# Shaping an antibody interface with myosin-IXb

The target is the Ras-associating domain of human unconventional myosin-IXb.

Target sequence: AAYHLHIYPQLSTTESQASCRVTATKDSTTSDVIKDAIASLRLDGTKCYVLVEVKESGGEEWVLDANDSPVHRVLLWPRRAQDEHPQEDGYYFLLQERNA

Starting antibody Fv, with heavy (HC) and light (LC) chains each numbered sequentially: VH: QVQLQQSGPRLVRPSQTLSLTCAISGDSVSSKSLAWSWIRQSPSRGLEWLGRTYYRSKWYDDYAVSVKSRITVNPDTSRNQFTLQLNSVTPEDTALYYCARGRAIIAGLRNNFKYWGQGTLVTVSS VL: QSALTQPASVSGSPGQSITISCTGTSSDIGRYNLVSWYQQHPDKAPKVLLYEVDLRPSGVSSRFSGSKSGNTASLTISGLQAEDQADYHCSSLDSSDHVVFGGGTKLTVL

A model of the two together, with the target as the first chain:
């Protein structure tokens, strides 16, 4: 099944304010999702990025490994947070630049 | 059920301080990811955001430039409420005042005010 | 002067679609995908219809949709109904993350 991941850029001092929704499946890796987000947000593809899972209620941030499945993370969220508007329930992803 | 209940005087003389209170039920004023704003409305200026307070590791406040020198928004965790204090009012501060719940999430501040108080019409005149 | 520019009024007949524009700058609407739209009936508090450009809160009709291009956001109301007659306000964040509103648009349903 296809899932729509809500991704919010949290970038350097020059911010892109755009957010995007990336379509992914259980087989999509973190690297796949990042690539799609870079394209959607028209970001500099030569920079390094990481995807971060956020759970607002616990103040938790977890950097996903390149081969992780972001959809698999979503499936562990409460069912209501898996709906089209998970950000209202405090579950979403951040796209961050990584300093090399 | 989240509800915001406003209280405070409806008539204030020029140069005095306007004070309003917004009591919260169904949420905590210190809840992470939430932010508590005052917004006013007048025929001449429309909707005008005045300021907010929110808790993320510590209390933060932000105020609109137009009122920053005169405004304070204070949380009161023991009574689960937050207040507006606007000093040195003039007739131009006559407006319908609302409190409203917004969000201050890790990704940033937000402007989707889902819950509003009932509104308090404050008149500033002699 | 409101920070965001909206038309003062728009009108339409039942069943039609109408669009309300909201124009800002690269420092607000153009900077963030944080446009919200509010409906306000007389003597009532505003009600959020859309946030983050095009997301609808639970309970808001799918007749309300949003979009953004550059520094201009748009609210579209399809299948216009009499109860849609109200004031509509757009909102964004400015470069200091302060909340700004448009001047409002009065929608008349003929």
């Amino acid at each position: 099944a296809a899932y729509h991941l809500h991704i919010y850029p949290q970038l350097s001092t020059t911010e892109s304010q755009a957010s995007c929704r990336v379509t992914a499946t259980k087989d999509s890796t973190t690297s796949d999702v990042i690539k799609d987000a870079i394209a959607s947000l028209r970001l500099d593809g030569t920079k390094c990025y990481v995807l971060v899972e956020v759970k607002e209620s616990g103040g938790e941030e977890w950097v996903l490994d390149a081969n992780d499945s972001p959809v698999h993370r979503v499936l562990l969220w409460p069912r209501r947070a898996q709906d089209e508007h998970p950000q209202e329930d405090g579950y979403y992803f951040l796209l961050q630049e990584r300093n090399a | 059920q989240v509800q915001l209940q406003q209280s405070g005087p409806r008539l204030v003389r020029p140069s005095q301080t306007l004070s309003l209170t917004c009591a919260i039920s169904g949420d905590s004023v210190s809840s992470k990811s939430l932010a508590w704003s005052w917004i006013r409305q007048s025929p001449s200026r429309g909707l005008e955001w005045l300021g907010r307070t929110y808790y993320r590791s510590k209390w933060y406040d932000d105020y609109a430039v137009s009122v920053k020198s005169r405004i304070t928004v204070n949380p009161d965790t023991s009574r689960n409420q937050f207040t507006l204090q606007l000093n040195s009012v003039t007739p131009e501060d006559t407006a319908l005042y609302y409190c409203a719940r917004g969000r201050a999430i890790i990704a940033g501040l937000r402007n989707n005010f889902k819950y509003w108080g009932q509104g308090t019409l404050v008149t500033v005149s002699s | 002067q409101s920070a965001l520019t909206q038309p003062a009024s728009v009108s339409g007949s039942p069943g039609q679609s109408i669009t309300i524009s909201c124009t800002g700058t690269s420092s607000d609407i153009g900077r963030y995908n944080l446009v919200s739209w509010y409906q306000q009936h007389p003597d009532k508090a505003p009600k959020v219809l859309l946030y983050e450009v095009d997301l609808r809160p639970s309970g808001v009709s799918s007749r309300f949709s949003g979009s953004k291009s550059g520094n201009t956001a748009s609210l579209t109301i399809s299948g216009l109904q009499a109860e849609d007659q109200a004031d509509y306000h757009c909102s964004s964040l400015d470069s200091s993350d302060h909340v700004v509103f448009g001047g409002g648009t009065k929608l008349t349903v003929l």

Every effect reported here rests on a model's rating of a predicted interface, so structures and outcomes alike are computed rather than measured.

## The heavy- and light-chain loops

The first variant, LC R31N/D54Q, replaces charged residues in CDR-L1 and CDR-L2 with neutral amides. Their original partners are unknown, because the starting design cannot be placed reliably on the target. Computed binding probably goes down, and the starting sequence remains the working design. The variant's placement is also uncertain, so no contact explains the result.

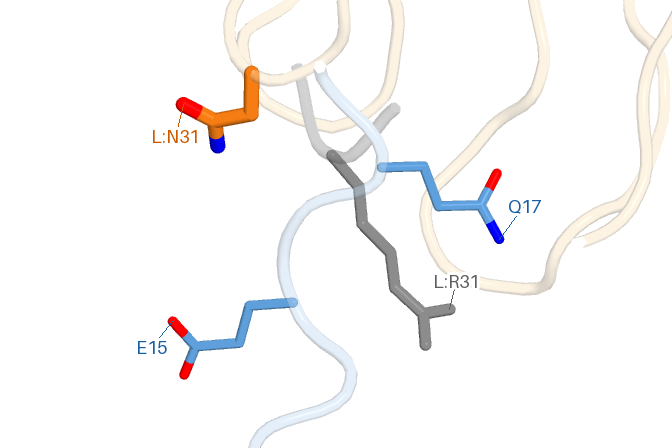
LC R31N near target Glu15 and Gln17, with the old side chain in gray, the new one in orange and target residues in blue. Each close-up shows one of several predicted models, with close polar atoms joined by dashes; the discussion ignores those that don't recur across predictions.

HC Y60E/R103P/I106F puts an acid in CDR-H2 and a proline and an aromatic ring in CDR-H3, again at positions without assignable contacts. The variant probably scores below the working design and is set aside. It still lacks a dependable binding mode.

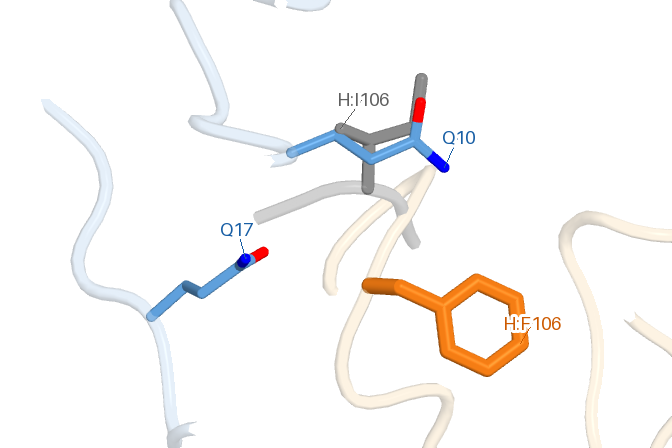
HC I106F near target Gln10 and Gln17, with the old binder superimposed on the new pose.

HC S33Y/I105M with LC Y32Q enlarges a CDR-H1 residue, makes a CDR-H3 side chain more flexible and removes a ring from CDR-L1. Computed binding goes up sharply, and this becomes the working design. A defined pose now emerges: HC Tyr33 rests against target Glu56 and Gly59, HC Met105 lies against target Tyr8, Gln87 and Tyr92, and LC Gln32 grazes the target loop from Ser16 to Ala18. Covering the target's two tyrosines plausibly helps anchor the antibody, although the gain belongs to the mutations jointly.

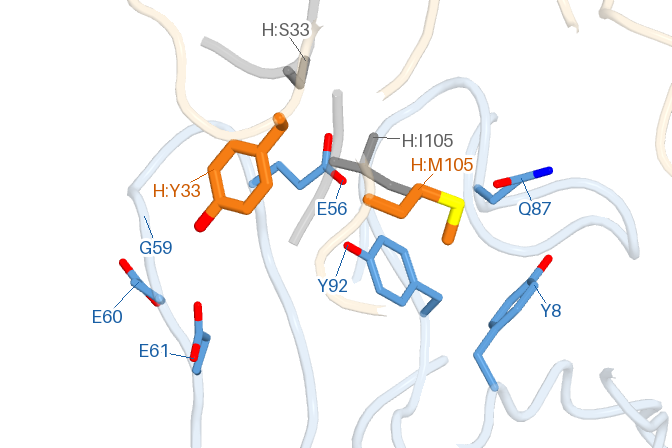
HC S33Y/I105M with target residues including Tyr8, Glu56, Gly59, Gln87 and Tyr92.

## CDR-H1, CDR-L1 and neighbouring loops

HC Y33R/R110L with LC D54W replaces the tyrosine beside target Glu56, an arginine in light contact with target Tyr8, Gln17 and Gln87, and an aspartate that forms a salt bridge with target Arg21. The variant is predicted to bind worse and is dropped. HC Arg33 pairs with target Glu61 and hydrogen-bonds to target Tyr92, but HC Leu110 finds no lasting partner and LC Trp54 only brushes Arg21. The pose shifts, drawing HC Met105 off both target tyrosines. These losses may outweigh the new charge pair.

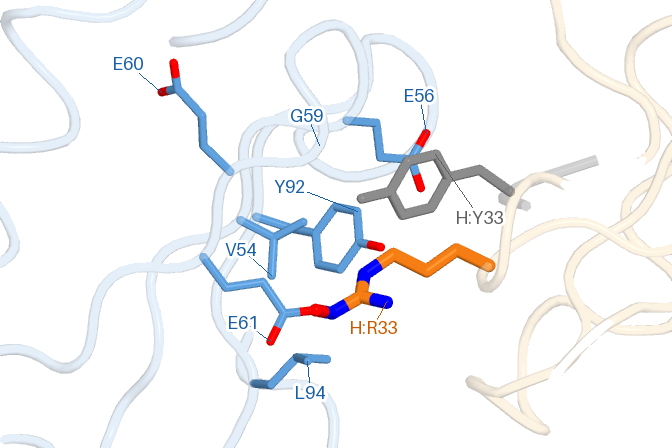
HC Y33R with target residues including Val54, Glu56, Glu61 and Tyr92.

In HC K32S/G108L with LC Q32Y, the outgoing lysine forms a salt bridge with target Glu61, the glycine has no regular partner, and the glutamine skims target Ser16 to Ala18. Computed binding is about unchanged, so the working design stands. HC Ser32 loses touch with the target, while HC Leu108 meets target Tyr8 and Gln17 to Ser19, and LC Tyr32 meets target Ser16 and Gln17. The antibody repositions so that HC Ile106 replaces HC Met105 against the target tyrosines. Added packing may offset the missing salt bridge.

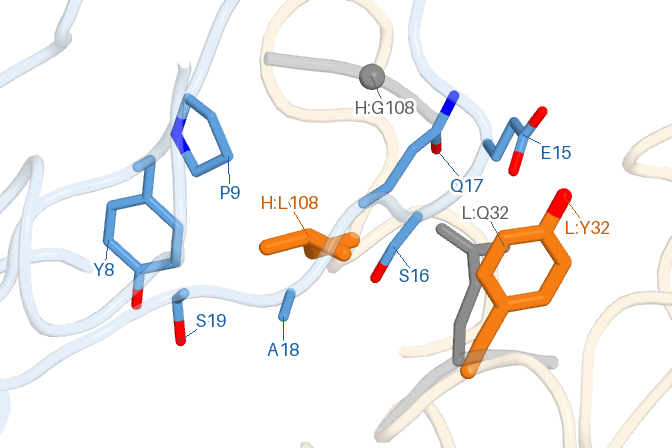
HC G108L and LC Q32Y near target Tyr8 and Ser16 to Ser19, with the old binder superimposed on the new pose.

HC Y33S/I106A with LC Q32Y restores two starting residues, beside target Glu56 and Gln17 respectively, and shortens an isoleucine that contacts target Gln10, Val54, Glu61 and Leu94. The combination is predicted to be tolerated, with no gain to carry forward. HC Ser33 still reaches Glu56, LC Tyr32 grazes target Glu15, and the backbone of HC Ala106 hydrogen-bonds to target Gln10 and Tyr92. A smaller residue at HC 106 may let the main chain approach more closely, compensating for losses elsewhere.

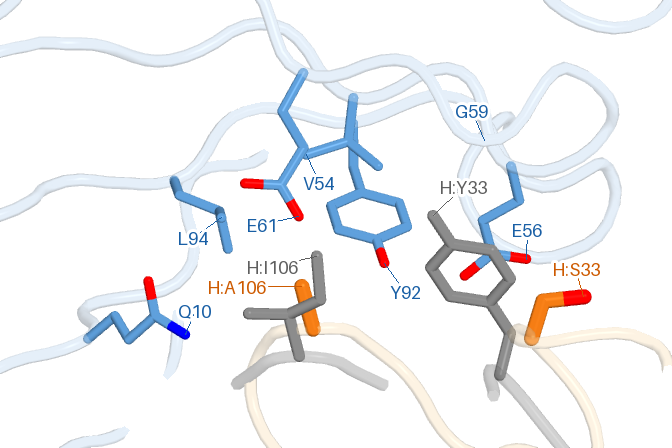
HC Y33S/I106A with target residues including Gln10, Glu56, Tyr92 and Leu94.

LC Q32Y alone then replaces the glutamine at the edge of the target's Ser16 to Ala18 loop. The modelled interface probably deteriorates, and glutamine stays. The tyrosine leans on target Gln17, and hydrogen bonds appear elsewhere, but HC Lys32 loses its salt bridge to target Glu61. The two preceding variants lose that bridge at no net cost, so the contacts do not settle the cause.

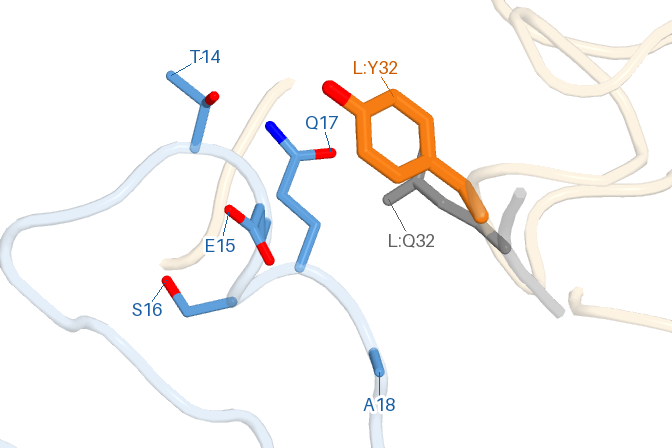
LC Q32Y beside the target loop from Thr14 to Ala18.

## CDR-L2 and target Tyr8

HC R110S with LC E52W changes two neighbours of target Tyr8. The arginine touches it only lightly, whereas the glutamate lies against it and hydrogen-bonds to both it and target Gln87. Computed binding goes down steeply, and neither mutation is kept. No reliable pose remains, perhaps because a bulky indole cannot replace a carboxylate as a hydrogen-bond acceptor, although losing the arginine may also matter.

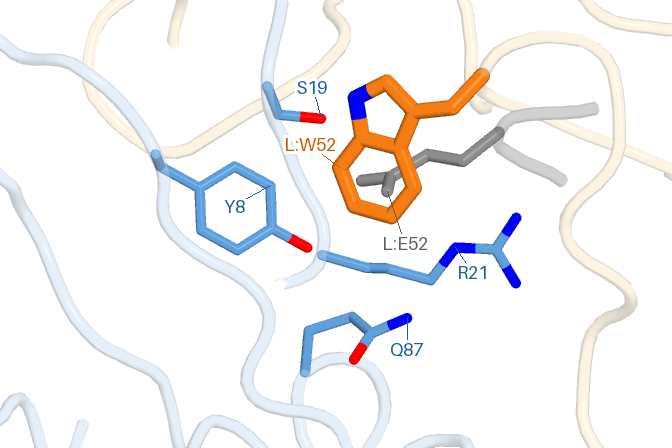
LC E52W with target Tyr8, Ser19, Arg21 and Gln87.

HC M105H with LC E52F/L55V removes the same glutamate, along with the methionine against target Tyr8, Gln87 and Tyr92 and a leucine against target His6 and His85. This variant scores far below the working design and is discarded. It too cannot be placed with confidence. Both aromatic replacements of LC Glu52 thus accompany a large predicted loss, which suggests that its polar contacts matter, though neither is tested alone.

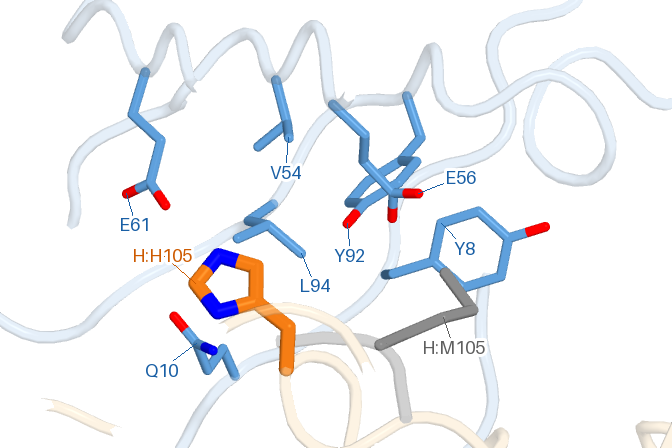
HC M105H with target residues including Tyr8, Gln10, Tyr92 and Leu94.

## The tip of CDR-H3

HC M105I/I106G restores isoleucine at the position facing the target tyrosines and removes the side chain that contacts target Gln10, Val54, Glu61 and Leu94. The modelled interface improves, and both mutations enter the working design. HC Ile105 still covers target Tyr8 and Tyr92, while HC Gly106 makes only glancing contacts. Nearby, HC Ala107 gains a main-chain hydrogen bond with the backbone of target Pro9, and HC Arg110 bonds to the backbone of target Ala18. Glycine's small size and flexibility may let the loop settle, so that giving up one side chain's contacts benefits its neighbours.

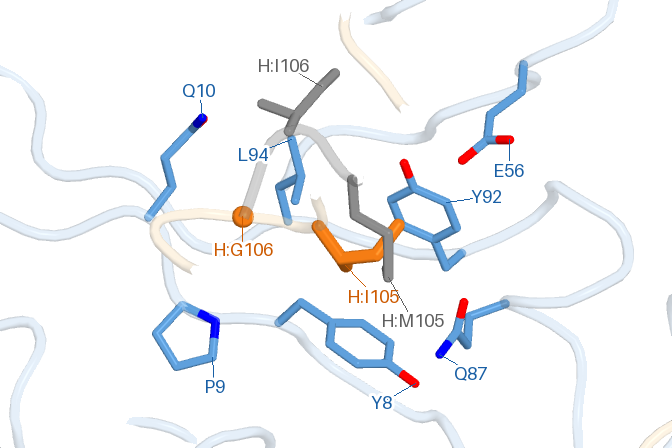
HC M105I/I106G with target residues including Tyr8, Pro9, Gln10, Tyr92 and Leu94.

HC Y33S/G106F/N112A replaces that glycine, an asparagine that brushes target Gln87, and the tyrosine that now contacts target Val54 and Glu56 and hydrogen-bonds to Glu61. The set is predicted to be severely damaging and is not retained. HC Ser33 bonds to Glu56, and HC Ala112 has no stable partner. In a shifted pose, HC Phe106 occupies target Tyr8, Gln87 and Tyr92, HC Ile105 leaves Tyr8, and the backbone bond to target Pro9 disappears. The large ring may compete for its neighbour's site and pull the loop out of register.

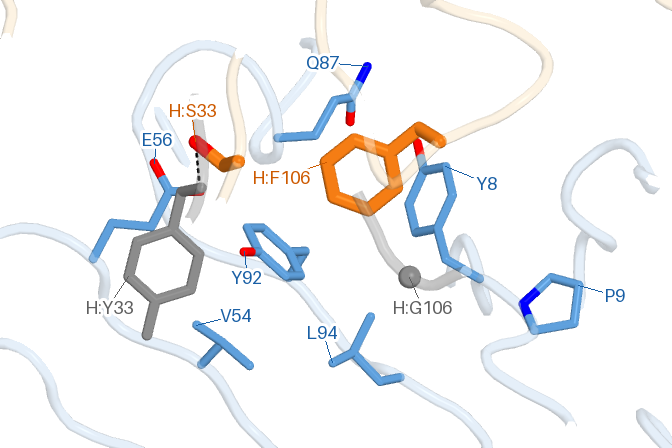
HC Y33S/G106F with target residues including Tyr8, Val54, Glu56, Gln87 and Tyr92.

HC A107N changes a residue whose contact is the backbone bond to target Pro9. The variant is predicted to bind better and becomes the working design. Asparagine keeps that bond, fits against target Gln10, Leu11 and Thr14, and adds a hydrogen bond to the Leu11 backbone. Here the gain belongs to a single mutation, probably because a short amide suits the accessible peptide groups of a target loop.

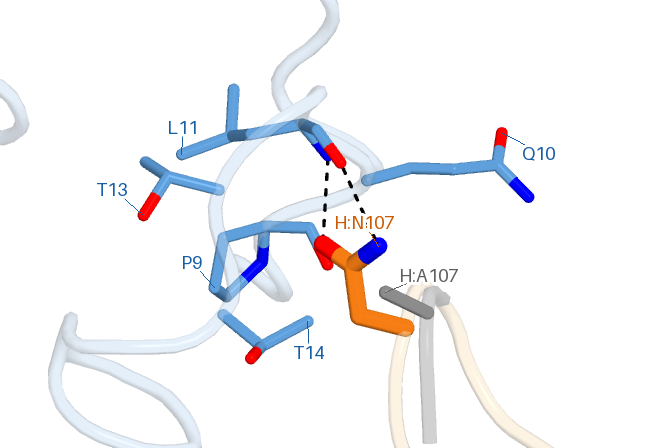
HC A107N with target Pro9, Gln10, Leu11, Thr13 and Thr14.

HC K32S/R103P/N107P replaces this asparagine, the lysine paired with target Glu61, and an arginine that forms a salt bridge with target Glu56, hydrogen-bonds to Gln87 and contacts Glu88. Computed binding goes down greatly, leaving the working design unchanged. No trustworthy pose survives. Proline lacks a backbone NH and restricts loop shape, so it may disrupt the pairing with target Pro9, while the lost positive charges may also contribute.

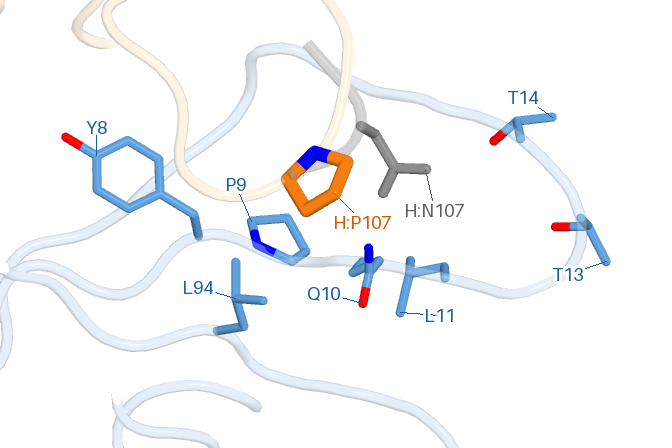
HC N107P with target residues including Pro9, Gln10, Leu11 and Thr14.

HC I105N exchanges the hydrocarbon against target Tyr8 and Tyr92 for an amide of similar size. It scores about level with the working design, which keeps isoleucine. Asparagine stays against Tyr8 and hydrogen-bonds to target Gln87 and Tyr92, but HC Arg103 and Asn112 each lose a bond to Gln87, and HC Arg101 loses its salt bridge to target Glu88. The polar contacts appear to be traded with little net benefit.

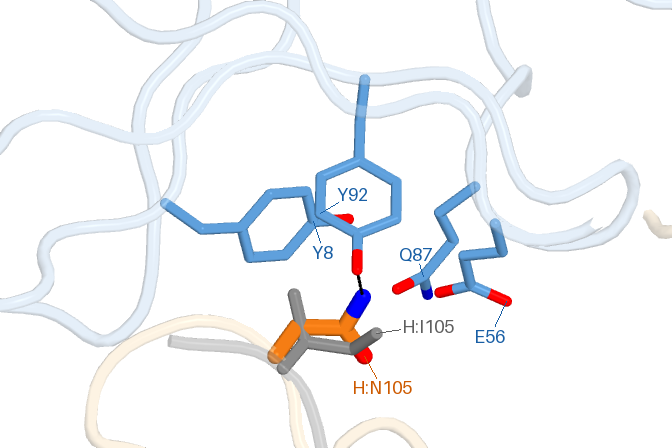
HC I105N with target Tyr8, Glu56, Gln87 and Tyr92.

## CDR-L2 and target His85

LC P57S replaces a proline in marginal contact with target His85. The mutation is predicted to be neutral and is not adopted. Serine hydrogen-bonds to target Glu88, which also gains bonds with LC Ser58 and HC Lys114 but loses those with HC Arg101 and Asn112. The acid seems simply to exchange partners.

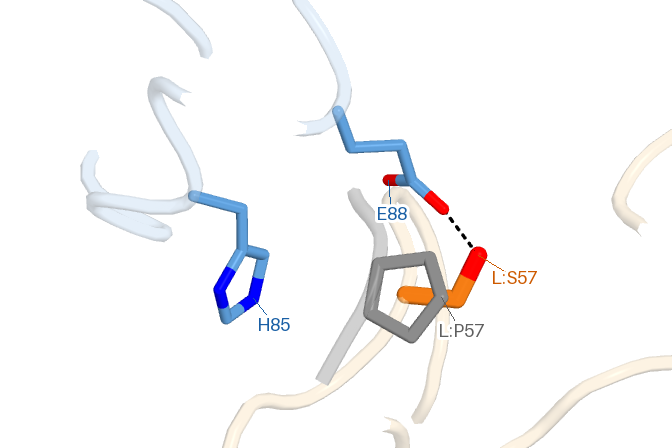
LC P57S with target His85 and Glu88.

## The interface as a whole

The best design overall carries HC S33Y/I106G/A107N and LC Y32Q. It has a confidently modelled interface and is predicted to bind far better than the starting antibody.

Final sequence: VH: QVQLQQSGPRLVRPSQTLSLTCAISGDSVSSKYLAWSWIRQSPSRGLEWLGRTYYRSKWYDDYAVSVKSRITVNPDTSRNQFTLQLNSVTPEDTALYYCARGRAIGNGLRNNFKYWGQGTLVTVSS VL: QSALTQPASVSGSPGQSITISCTGTSSDIGRQNLVSWYQQHPDKAPKVLLYEVDLRPSGVSSRFSGSKSGNTASLTISGLQAEDQADYHCSSLDSSDHVVFGGGTKLTVL

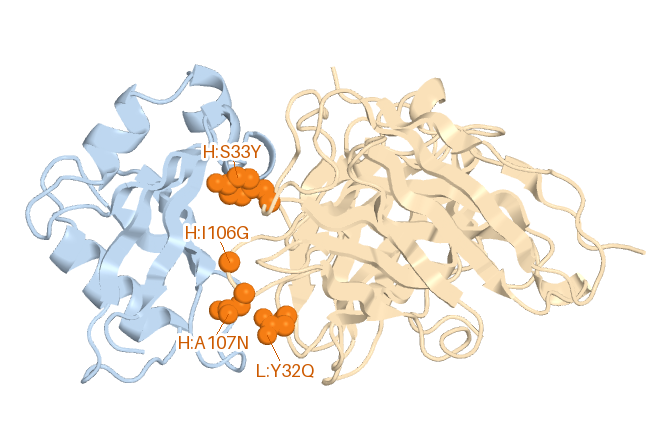
The final complex, with the target in pale blue, the antibody in pale orange and side chains that differ from the start as orange spheres.

The predictions favor a CDR-H3 that covers target Tyr8 and Tyr92 while following the backbone from Pro9 to Leu11. This calls for a medium-sized residue at HC 105, where isoleucine and asparagine perform alike, and a short amide at HC 107. A small residue appears preferable at HC 106, although that evidence comes entirely from combined mutations.

Around this centre, the modelled interface uses complementary charges. HC Lys32, Arg101 and Arg103 meet target Glu61, Glu88 and Glu56 respectively, and LC Asp54 meets target Arg21. LC Glu52 hydrogen-bonds to target Tyr8 and Gln87, while LC Tyr51, Leu55 and Arg56 gather around target His85. Tyrosine at HC 33 and glutamine at LC 32 suit the flanks, though they and HC Lys32 prove replaceable in some combinations.

The predictions argue, mostly through combined mutations, against aromatic residues at LC 52, LC 54 and HC 106, proline at HC 103 and 107, and removal of HC Arg110. They also give little reward to new hydrogen bonds that displace existing ones, favoring side chains that add contacts while preserving the fit of the surrounding loop.